A tryptophan on one of the target's helices lay at the heart of this binding site, with aromatic and aliphatic side chains around it and charged ones nearby. The target was a DUF6922 domain-containing protein from the Microgenomates group, and the binder was a nanobody. Every complex described here was modelled, and every binding outcome was a prediction rather than a measurement.

Target sequence: MSIPKFLQTYLASYDLSKMDIQRDKDIIITEILNKGDGKALDWLVKSYKRNEIKEIVSKPVRGSWMRSVLDYWIKVFDLDIPKLVYNKSIINLNPY

Starting nanobody: EVQLVESGGGLVQAGGSLRLSCVASGITSSYLSMAWYRQPPGNERDWVATILADLPFYADSVKGRFTVSRDNAKNTLYLQMNSLEPEDTATYYCWDSDRDIWGQGTLVTVSS

Backbone model:
Amino acid sequence: MSIPKFLQTYLASYDLSKMDIQRDKDIIITEILNKGDGKALDWLVKSYKRNEIKEIVSKPVRGSWMRSVLDYWIKVFDLDIPKLVYNKSIINLNPY
Amino acid sequence: EVQLVESGGGLVQAGGSLRLSCVASGITSSYLSMAWYRQPPGNERDWVATILADLPFYADSVKGRFTVSRDNAKNTLYLQMNSLEPEDTATYYCWDSDRDIWGQGTLVTVSS
């Protein structure tokens, strides 16, 4: 399954032709939840199941999350994320 | 079994308003996303608005004129349509992303 070209804006540092919708879902879901507009979000909910999205939020990618966005989705999914993992996931606060 | 039933469509003059409803029946849990789509006569189904959890998103063509909202207690999705234009004439459909189900649609006709 190829990734639609319009998503390049949200995946600016990636070569979409080399990405896979399932293999790279942690990157794709993370970037779209943080940066996406309505068209990208519509694609996201058509492409991934609720539990797939929940799983990615539950193990947030290091250094990739806006605090307000992650806080919102933690509340939506009623998640309990270890503080160290949470802190390492936030953009601008943690080196890798 | 879950069914989506749209209502509130009809004939309205340009500049007018309508409020569409989509009632989800059956045993349901919380939804991740619900959306409104529309199909103009002789055209493909177009995305109109989505409510993702509690955050609304809109197609550029309806932004500022339409408002999507959800009443979880009533399992109902709403679309408030203001400043209607003849180009908004379409059958409007409700969509549930968790179950990938569609309603039967409700016809909106905007006369000039």

Numbering ran sequentially along each chain, without an antibody scheme. At the start, that tryptophan, target Trp73, touched binder Leu32 in the CDR1 loop and Leu52 and Ala53 in CDR2. From CDR3, binder Trp95 rested against target Val45 and Lys46, while the nanobody's framework reached target Asp42 through Tyr37 and Trp47. Each mutant was made from the running best, initially this starting design, and all substitutions were in the binder.

The first mutant changed Asp54 to Tyr and Leu55 to Ile in CDR2, and Asp98 to Gln in CDR3. Asp54 had made a backbone hydrogen bond to target Tyr72, Leu55 had leaned on the same tyrosine, and Asp98 had grazed target Arg50. Predicted binding dropped sharply. The complex could not be modelled with confidence, so no contacts were available to explain the loss.

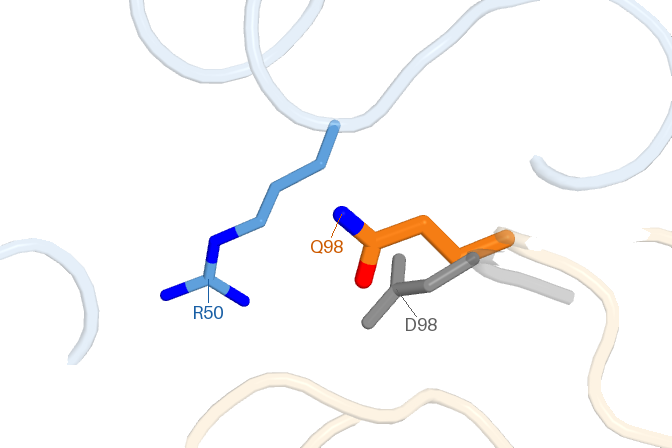
Asp98 to Gln near target Arg50, laid onto the earlier design's pose, with the old side chain gray, the new one orange and the target residue blue. In every panel, a dashed line is a polar contact in that particular model; the text goes by what most predictions agree on, which may be fewer bonds.

The second mutant paired Ser30 to Asn in CDR1 with Ala53 to Val. Ser30 had only brushed target Arg50, whereas Ala53 had nestled among target Tyr72, Trp73 and Val76. This variant was predicted to be a weaker binder than the running best. Its placement on the target was uncertain, and neither substitution could be blamed alone.

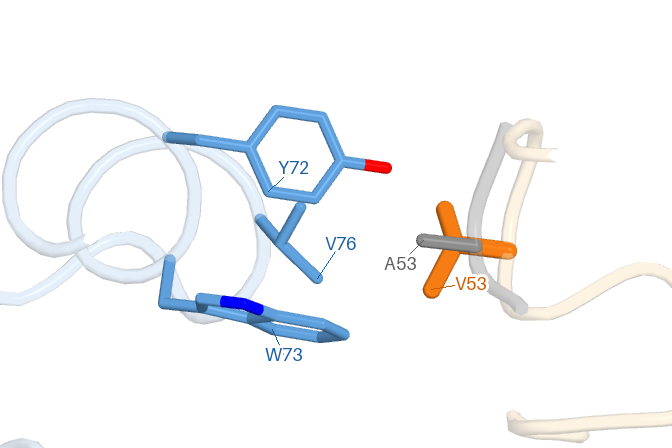
Ala53 to Val beside target Tyr72, Trp73 and Val76.

Next came Ser33 to Ala, Leu52 to Ile and Asp98 to Lys. Ser33, in CDR1, had touched target Val45, and Asp98 had lain near target Arg50. Leu52 had covered target Leu41 and Trp73, with a backbone hydrogen bond to Tyr72. The computed verdict was probably a much worse binder. No reliable arrangement emerged, so repulsion between the new lysine and the target's arginine remained only one possible cause.

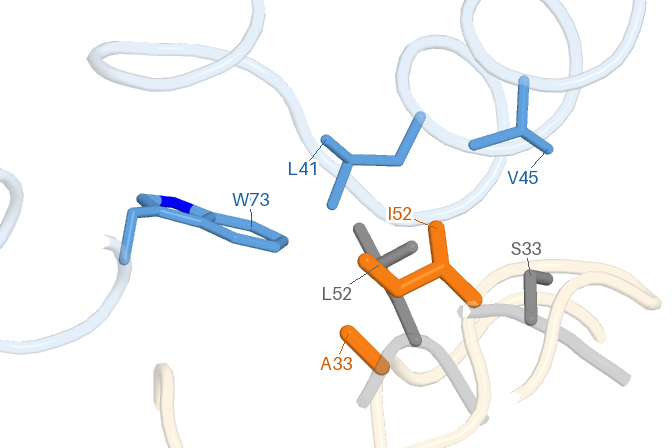
Leu52 to Ile and Ser33 to Ala, with target Leu41, Val45 and Trp73.

The fourth mutant carried Ser30 to Gly, Leu52 to Phe and Asp98 to Tyr, replacing the leucine against target Leu41 and Trp73 and two light contacts with target Arg50. With these introduced, the prediction was far looser binding. There was no trustworthy structure to inspect, though a rigid phenyl ring may have fitted poorly in the leucine's space.

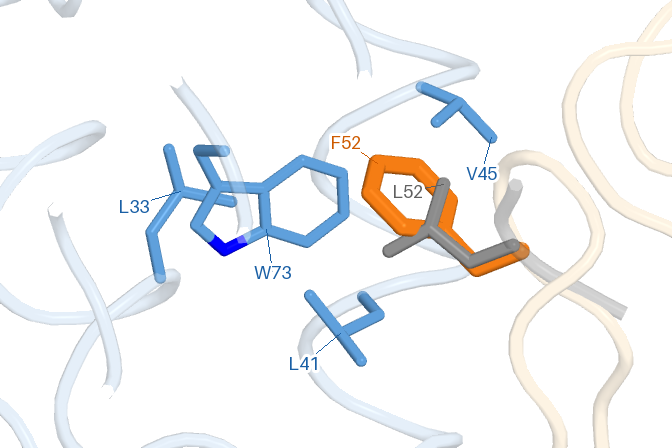
Leu52 to Phe among target Leu33, Leu41, Val45 and Trp73.

Leu32 to Tyr, Trp95 to Tyr and Ser97 to Trp followed. Leu32 had sat against target Arg50, Trp73 and Phe77. In CDR3, Trp95 and Ser97 had shared target Val45, with Trp95 also reaching Lys46. Modelled binding fell steeply, and the nanobody found no convincing position. Crowding at binder position 97 or a buried hydroxyl at 32 could have contributed.

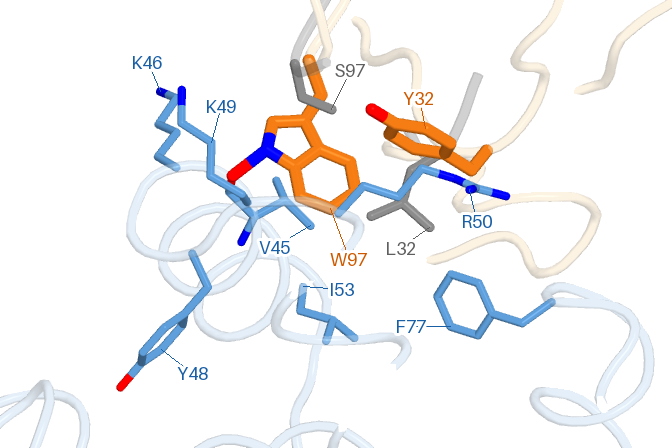
Ser97 to Trp and Leu32 to Tyr, with target residues including Val45, Lys46, Arg50 and Phe77.

The sixth mutant combined Ser30 to Asn, Ala53 to Leu and Phe57 to Ile. Ser30 had skimmed target Arg50, Ala53 had met target Tyr72, Trp73 and Val76, and Phe57 in CDR2 had lain over target Gly38 and Leu41. The variant was a much weaker predicted binder than the running best, and its contacts could not be assigned. Glycine leaves a flat patch on a helix, which a ring plausibly covered better than a branched side chain could.

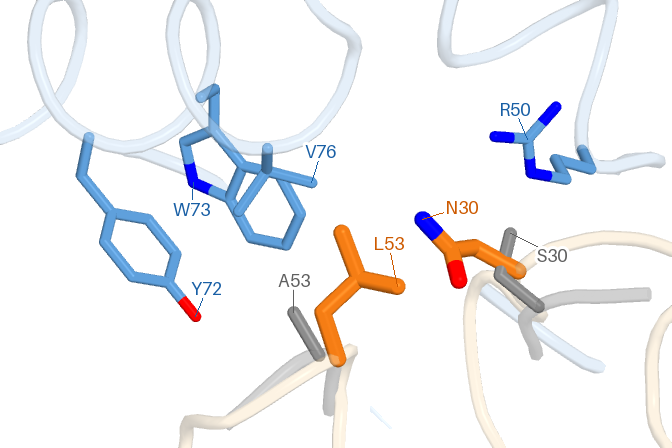
Ala53 to Leu and Ser30 to Asn, with target Arg50, Tyr72, Trp73 and Val76.

The seventh mutant changed Tyr31 to Phe, Leu32 to Phe and Ala53 to Val. Tyr31, in CDR1, had just reached target Arg50. Leu32 had contacted target Arg50, Trp73 and Phe77, and Ala53 target Tyr72, Trp73 and Val76. The prediction marked this as probably a far better binder, and it became the running best.

Phe32 kept the leucine's partners and added target Ile53, suggesting that the larger ring filled a hydrophobic hollow more completely. Phe31 still only grazed target Arg50, and Val53 held target Trp73 and Val76 but left Tyr72. Binder Asp98, though unchanged, gained a salt bridge with target Arg50. Phe32 offered the most natural explanation, but the three substitutions had arrived together.

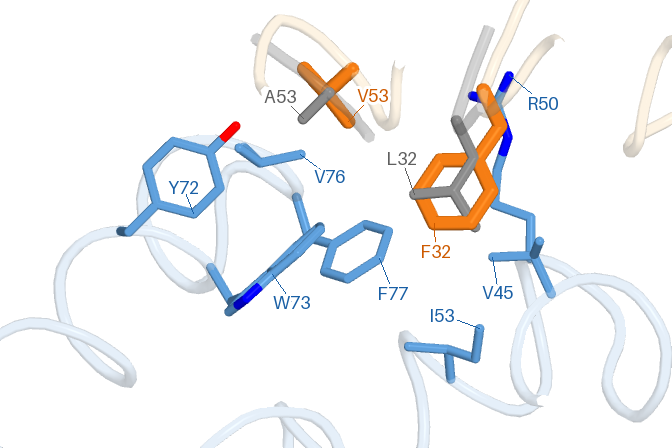
Leu32 to Phe and Ala53 to Val, with target Val45, Arg50, Ile53, Tyr72, Trp73, Val76 and Phe77.

Onto that design went Ser33 to Ala and Tyr58 to Glu. Ser33 had touched target Val45, while Tyr58 in CDR2 had no lasting contact with the target. Predicted binding rose, and both substitutions were carried forward. Ala33 still met target Val45, and Glu58 found no steady partner. A methyl group might suit a valine neighbour better than a hydroxyl does, but the contacts did not reveal the source of the gain.

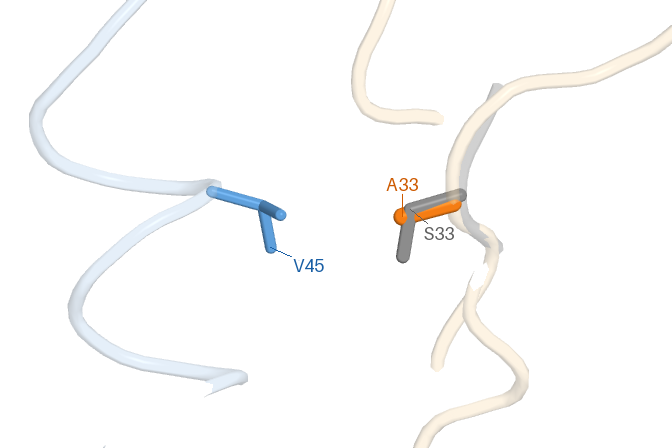
Ser33 to Ala next to target Val45.

The ninth mutant brought Phe31 to Arg, Leu52 to Asn and Leu55 to Pro. In the running best, Phe31 had brushed target Arg50, Leu52 had pressed on target Val45 and Trp73, and Leu55 on target Tyr72. These changes gave much looser computed binding and no dependable model of the complex. Each was a plausible culprit: arginine put like charges close together, asparagine set a polar amide against a greasy surface, and proline constrained the loop.

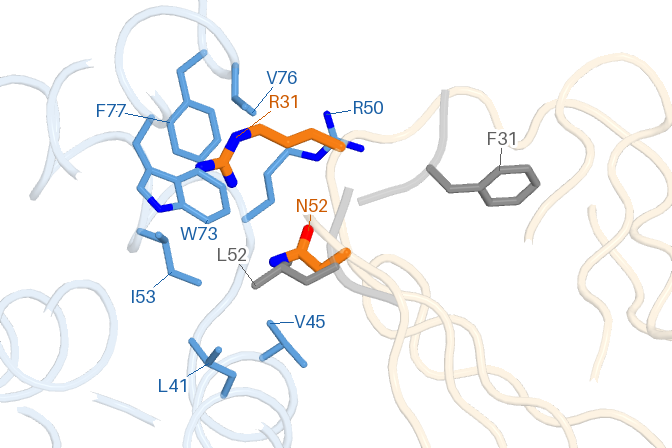
Leu52 to Asn and Phe31 to Arg, laid onto the earlier design's pose, with target residues including Val45, Arg50 and Trp73.

Then came Leu55 to Val, Phe57 to Leu and Ser97 to Leu. The old residues had respectively contacted target Tyr72, covered target Gly38 and Leu41, and lightly touched target Val45. Expected binding dropped a long way, and the binding geometry was unresolved. Both CDR2 replacements remained hydrophobic, so lost reach or altered shape may have mattered, as may the extra bulk in CDR3.

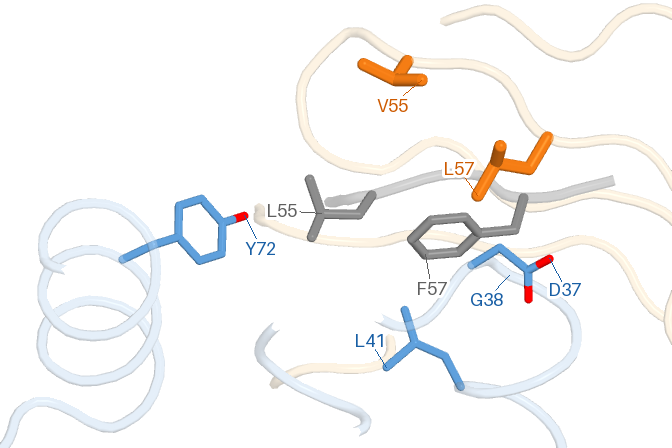
Phe57 to Leu and Leu55 to Val, with target Asp37, Gly38, Leu41 and Tyr72.

The eleventh mutant joined Val53 to Ala with Asp54 to Asn and Asp98 to Asn. Val53 had rested on target Trp73 and Val76, Asp54 had hydrogen-bonded to target Tyr72, and Asp98 had paired with target Arg50. This variant was predicted to bind far more weakly than the running best. Its interface was too uncertain to read, but neutral asparagine cannot form a salt bridge, which made binder position 98 a reasonable suspect.

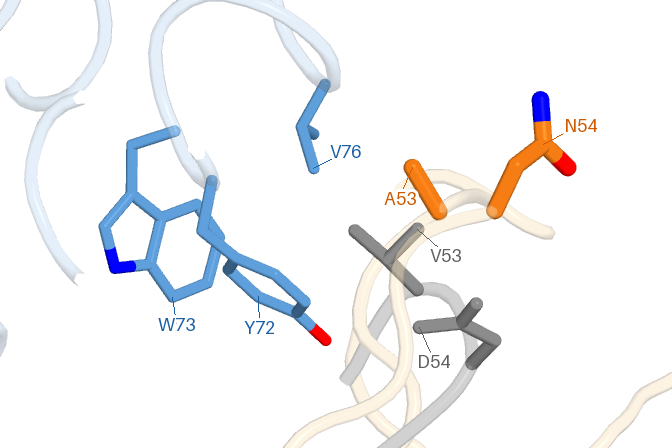
Val53 to Ala and Asp54 to Asn beside target Tyr72, Trp73 and Val76.

Ser30 to Gly, Phe32 to Tyr and Asp54 to Asn were tried together. Ser30 had skirted target Arg50, Phe32 had lodged among target Val45, Arg50, Ile53, Trp73 and Phe77, and Asp54 had hydrogen-bonded to target Tyr72. The modelling pointed to what was probably a much worse binder. Tyr32 lost target Trp73 while keeping the other partners, Gly30 made no steady contact, and Asn54 retained the hydrogen bond. The added hydroxyl may have shifted the ring in its largely nonpolar hollow, although a more flexible loop or the lost charge could also have hurt.

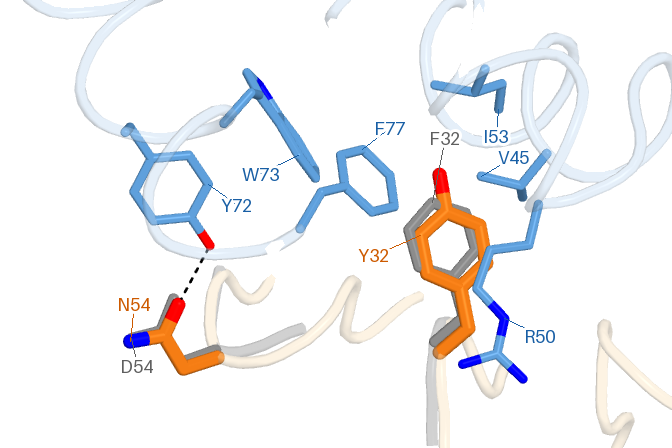
Phe32 to Tyr and Asp54 to Asn, with target Val45, Arg50, Ile53, Tyr72, Trp73 and Phe77.

The thirteenth mutant made two reversions, Ala33 to Ser and Val53 to Ala. Ala33 had touched target Val45, and Val53 target Trp73 and Val76. With both introduced, predicted binding held about steady, and the running best was kept. The restored residues met the same partners. Binder Asp54 gained a backbone hydrogen bond to target Tyr72, while binder Trp47 lost its hydrogen bond to target Asp42. Unless their effects cancelled, neither Ala33 nor Val53 seemed essential to the earlier gains.

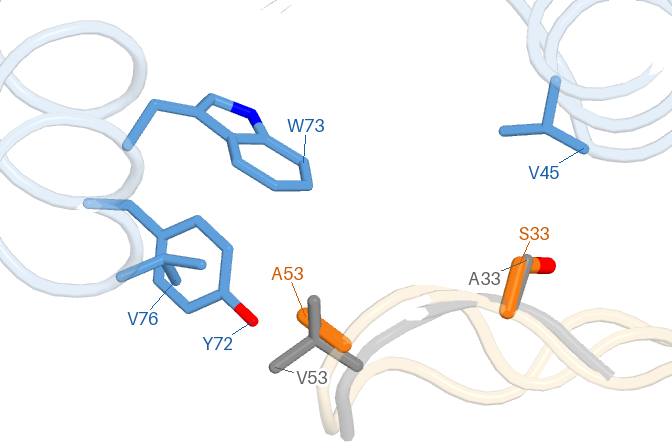
Val53 to Ala and Ala33 to Ser, with target Val45, Tyr72, Trp73 and Val76.

Another set of reversions took Phe31 to Tyr, Phe32 to Leu and Val53 to Ala. Phe31 had grazed target Arg50, Phe32 had occupied the hollow beside it, and Val53 had lain on target Trp73 and Val76. Computed binding fell sharply. Leu32 failed to reach target Val45 and Ile53, while Ala53 regained target Tyr72 and binder Asp54 recovered its backbone hydrogen bond there. Because Val53 to Ala had been tolerated in the previous mutant, the loss pointed to CDR1, and more probably to the enclosed position 32 than to the peripheral 31.

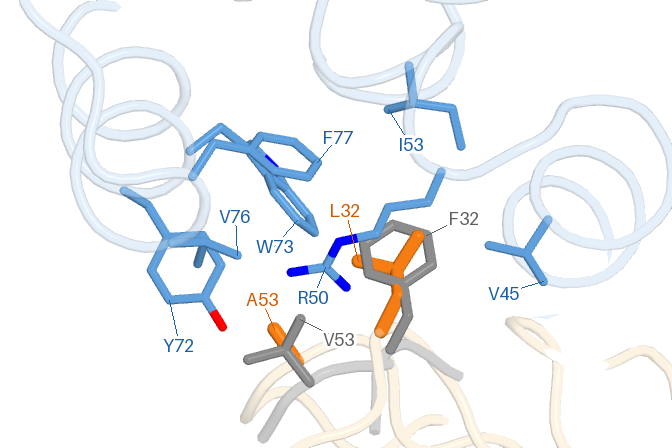
Phe32 to Leu and Val53 to Ala, with target Val45, Arg50, Ile53, Tyr72, Trp73, Val76 and Phe77.

The fifteenth mutant carried Ser30 to Thr, Phe32 to Leu and Asp54 to Ser. These replaced a glancing contact with target Arg50, the ring against target Ile53 and Trp73, and a hydrogen-bond partner of target Tyr72. The variant was a far weaker predicted binder than the running best. It could not be placed reliably, but the result agreed with the idea that leucine underfilled the hollow.

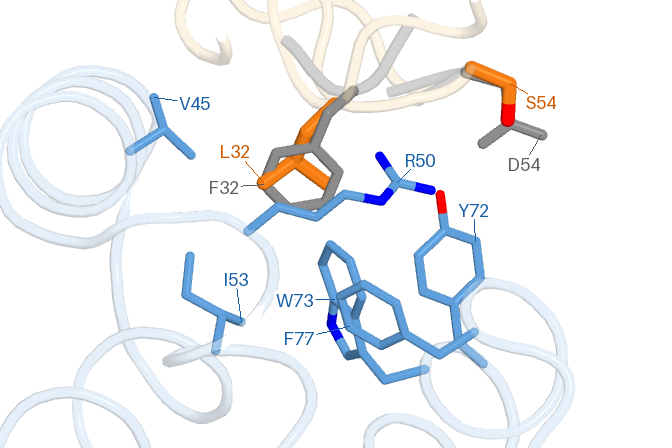
Phe32 to Leu and Asp54 to Ser, with target Val45, Arg50, Ile53, Tyr72, Trp73 and Phe77.

Asp54 to Phe was then combined with Phe57 to Leu. Asp54 had hydrogen-bonded to target Tyr72, and Phe57 had covered target Gly38 and Leu41. By prediction, this was probably a far worse binder. Leu57 kept the same neighbours, but Phe54 lost the hydrogen bond and scarcely reached the tyrosine. Binder Val53 also came away from target Trp73, and binder Leu55 from target Tyr72, suggesting that this stretch of CDR2 had been unseated.

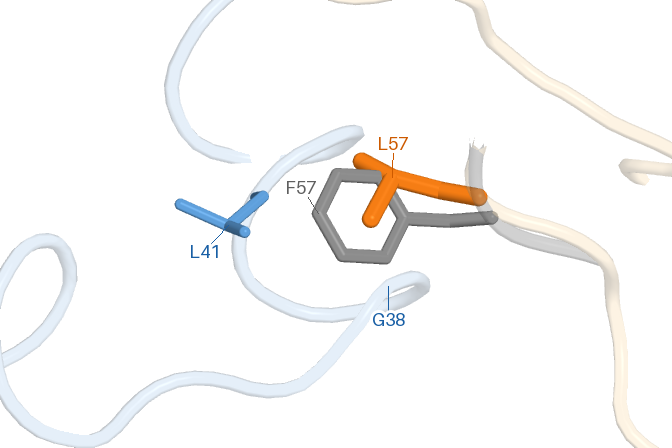
Phe57 to Leu over target Gly38 and Leu41.

The best design overall was the eighth mutant, which carried Tyr31 to Phe, Leu32 to Phe, Ser33 to Ala, Ala53 to Val and Tyr58 to Glu. It was predicted to bind far better than the starting nanobody, through a confidently modelled interface.

Final sequence: EVQLVESGGGLVQAGGSLRLSCVASGITSSFFAMAWYRQPPGNERDWVATILVDLPFEADSVKGRFTVSRDNAKNTLYLQMNSLEPEDTATYYCWDSDRDIWGQGTLVTVSS

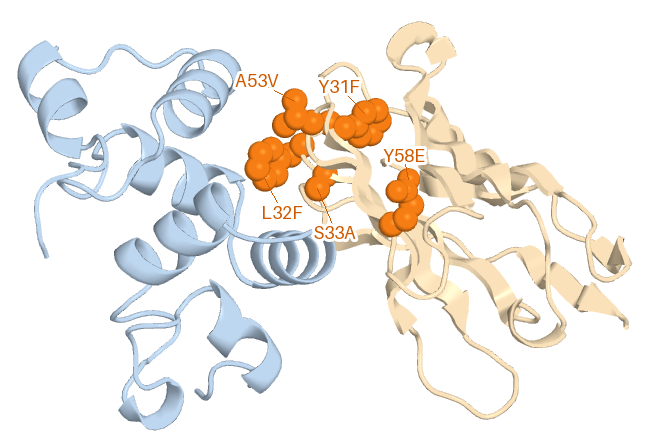
The whole final complex, with the target pale blue, the binder pale orange and the side chains that differ from the start as orange spheres.

The predictions most clearly favored a nonpolar aromatic ring at binder position 32, filling the hollow formed by target Val45, Arg50, Ile53, Trp73 and Phe77. Around it they favored keeping binder Leu52 against target Val45 and Trp73, Leu55 against target Tyr72, Phe57 over target Gly38 and Leu41, and Trp95 on target Val45 and Lys46. The preferred polar partners were binder Asp98 for target Arg50 and binder Asp54 for target Tyr72. Binder Tyr37, Trp47 and Thr50 hydrogen-bonded to target Asp42, though they were never varied. Small side chains sufficed at binder positions 33 (Ala or Ser) and 53 (Val or Ala).

The predictions disfavored binders with Leu or Tyr at 32, with either aspartate replaced, or with reshaped side chains at 52, 55 and 57, even when those stayed hydrophobic. Because every mutant carried more than one substitution, each of these preferences remained an inference from combinations.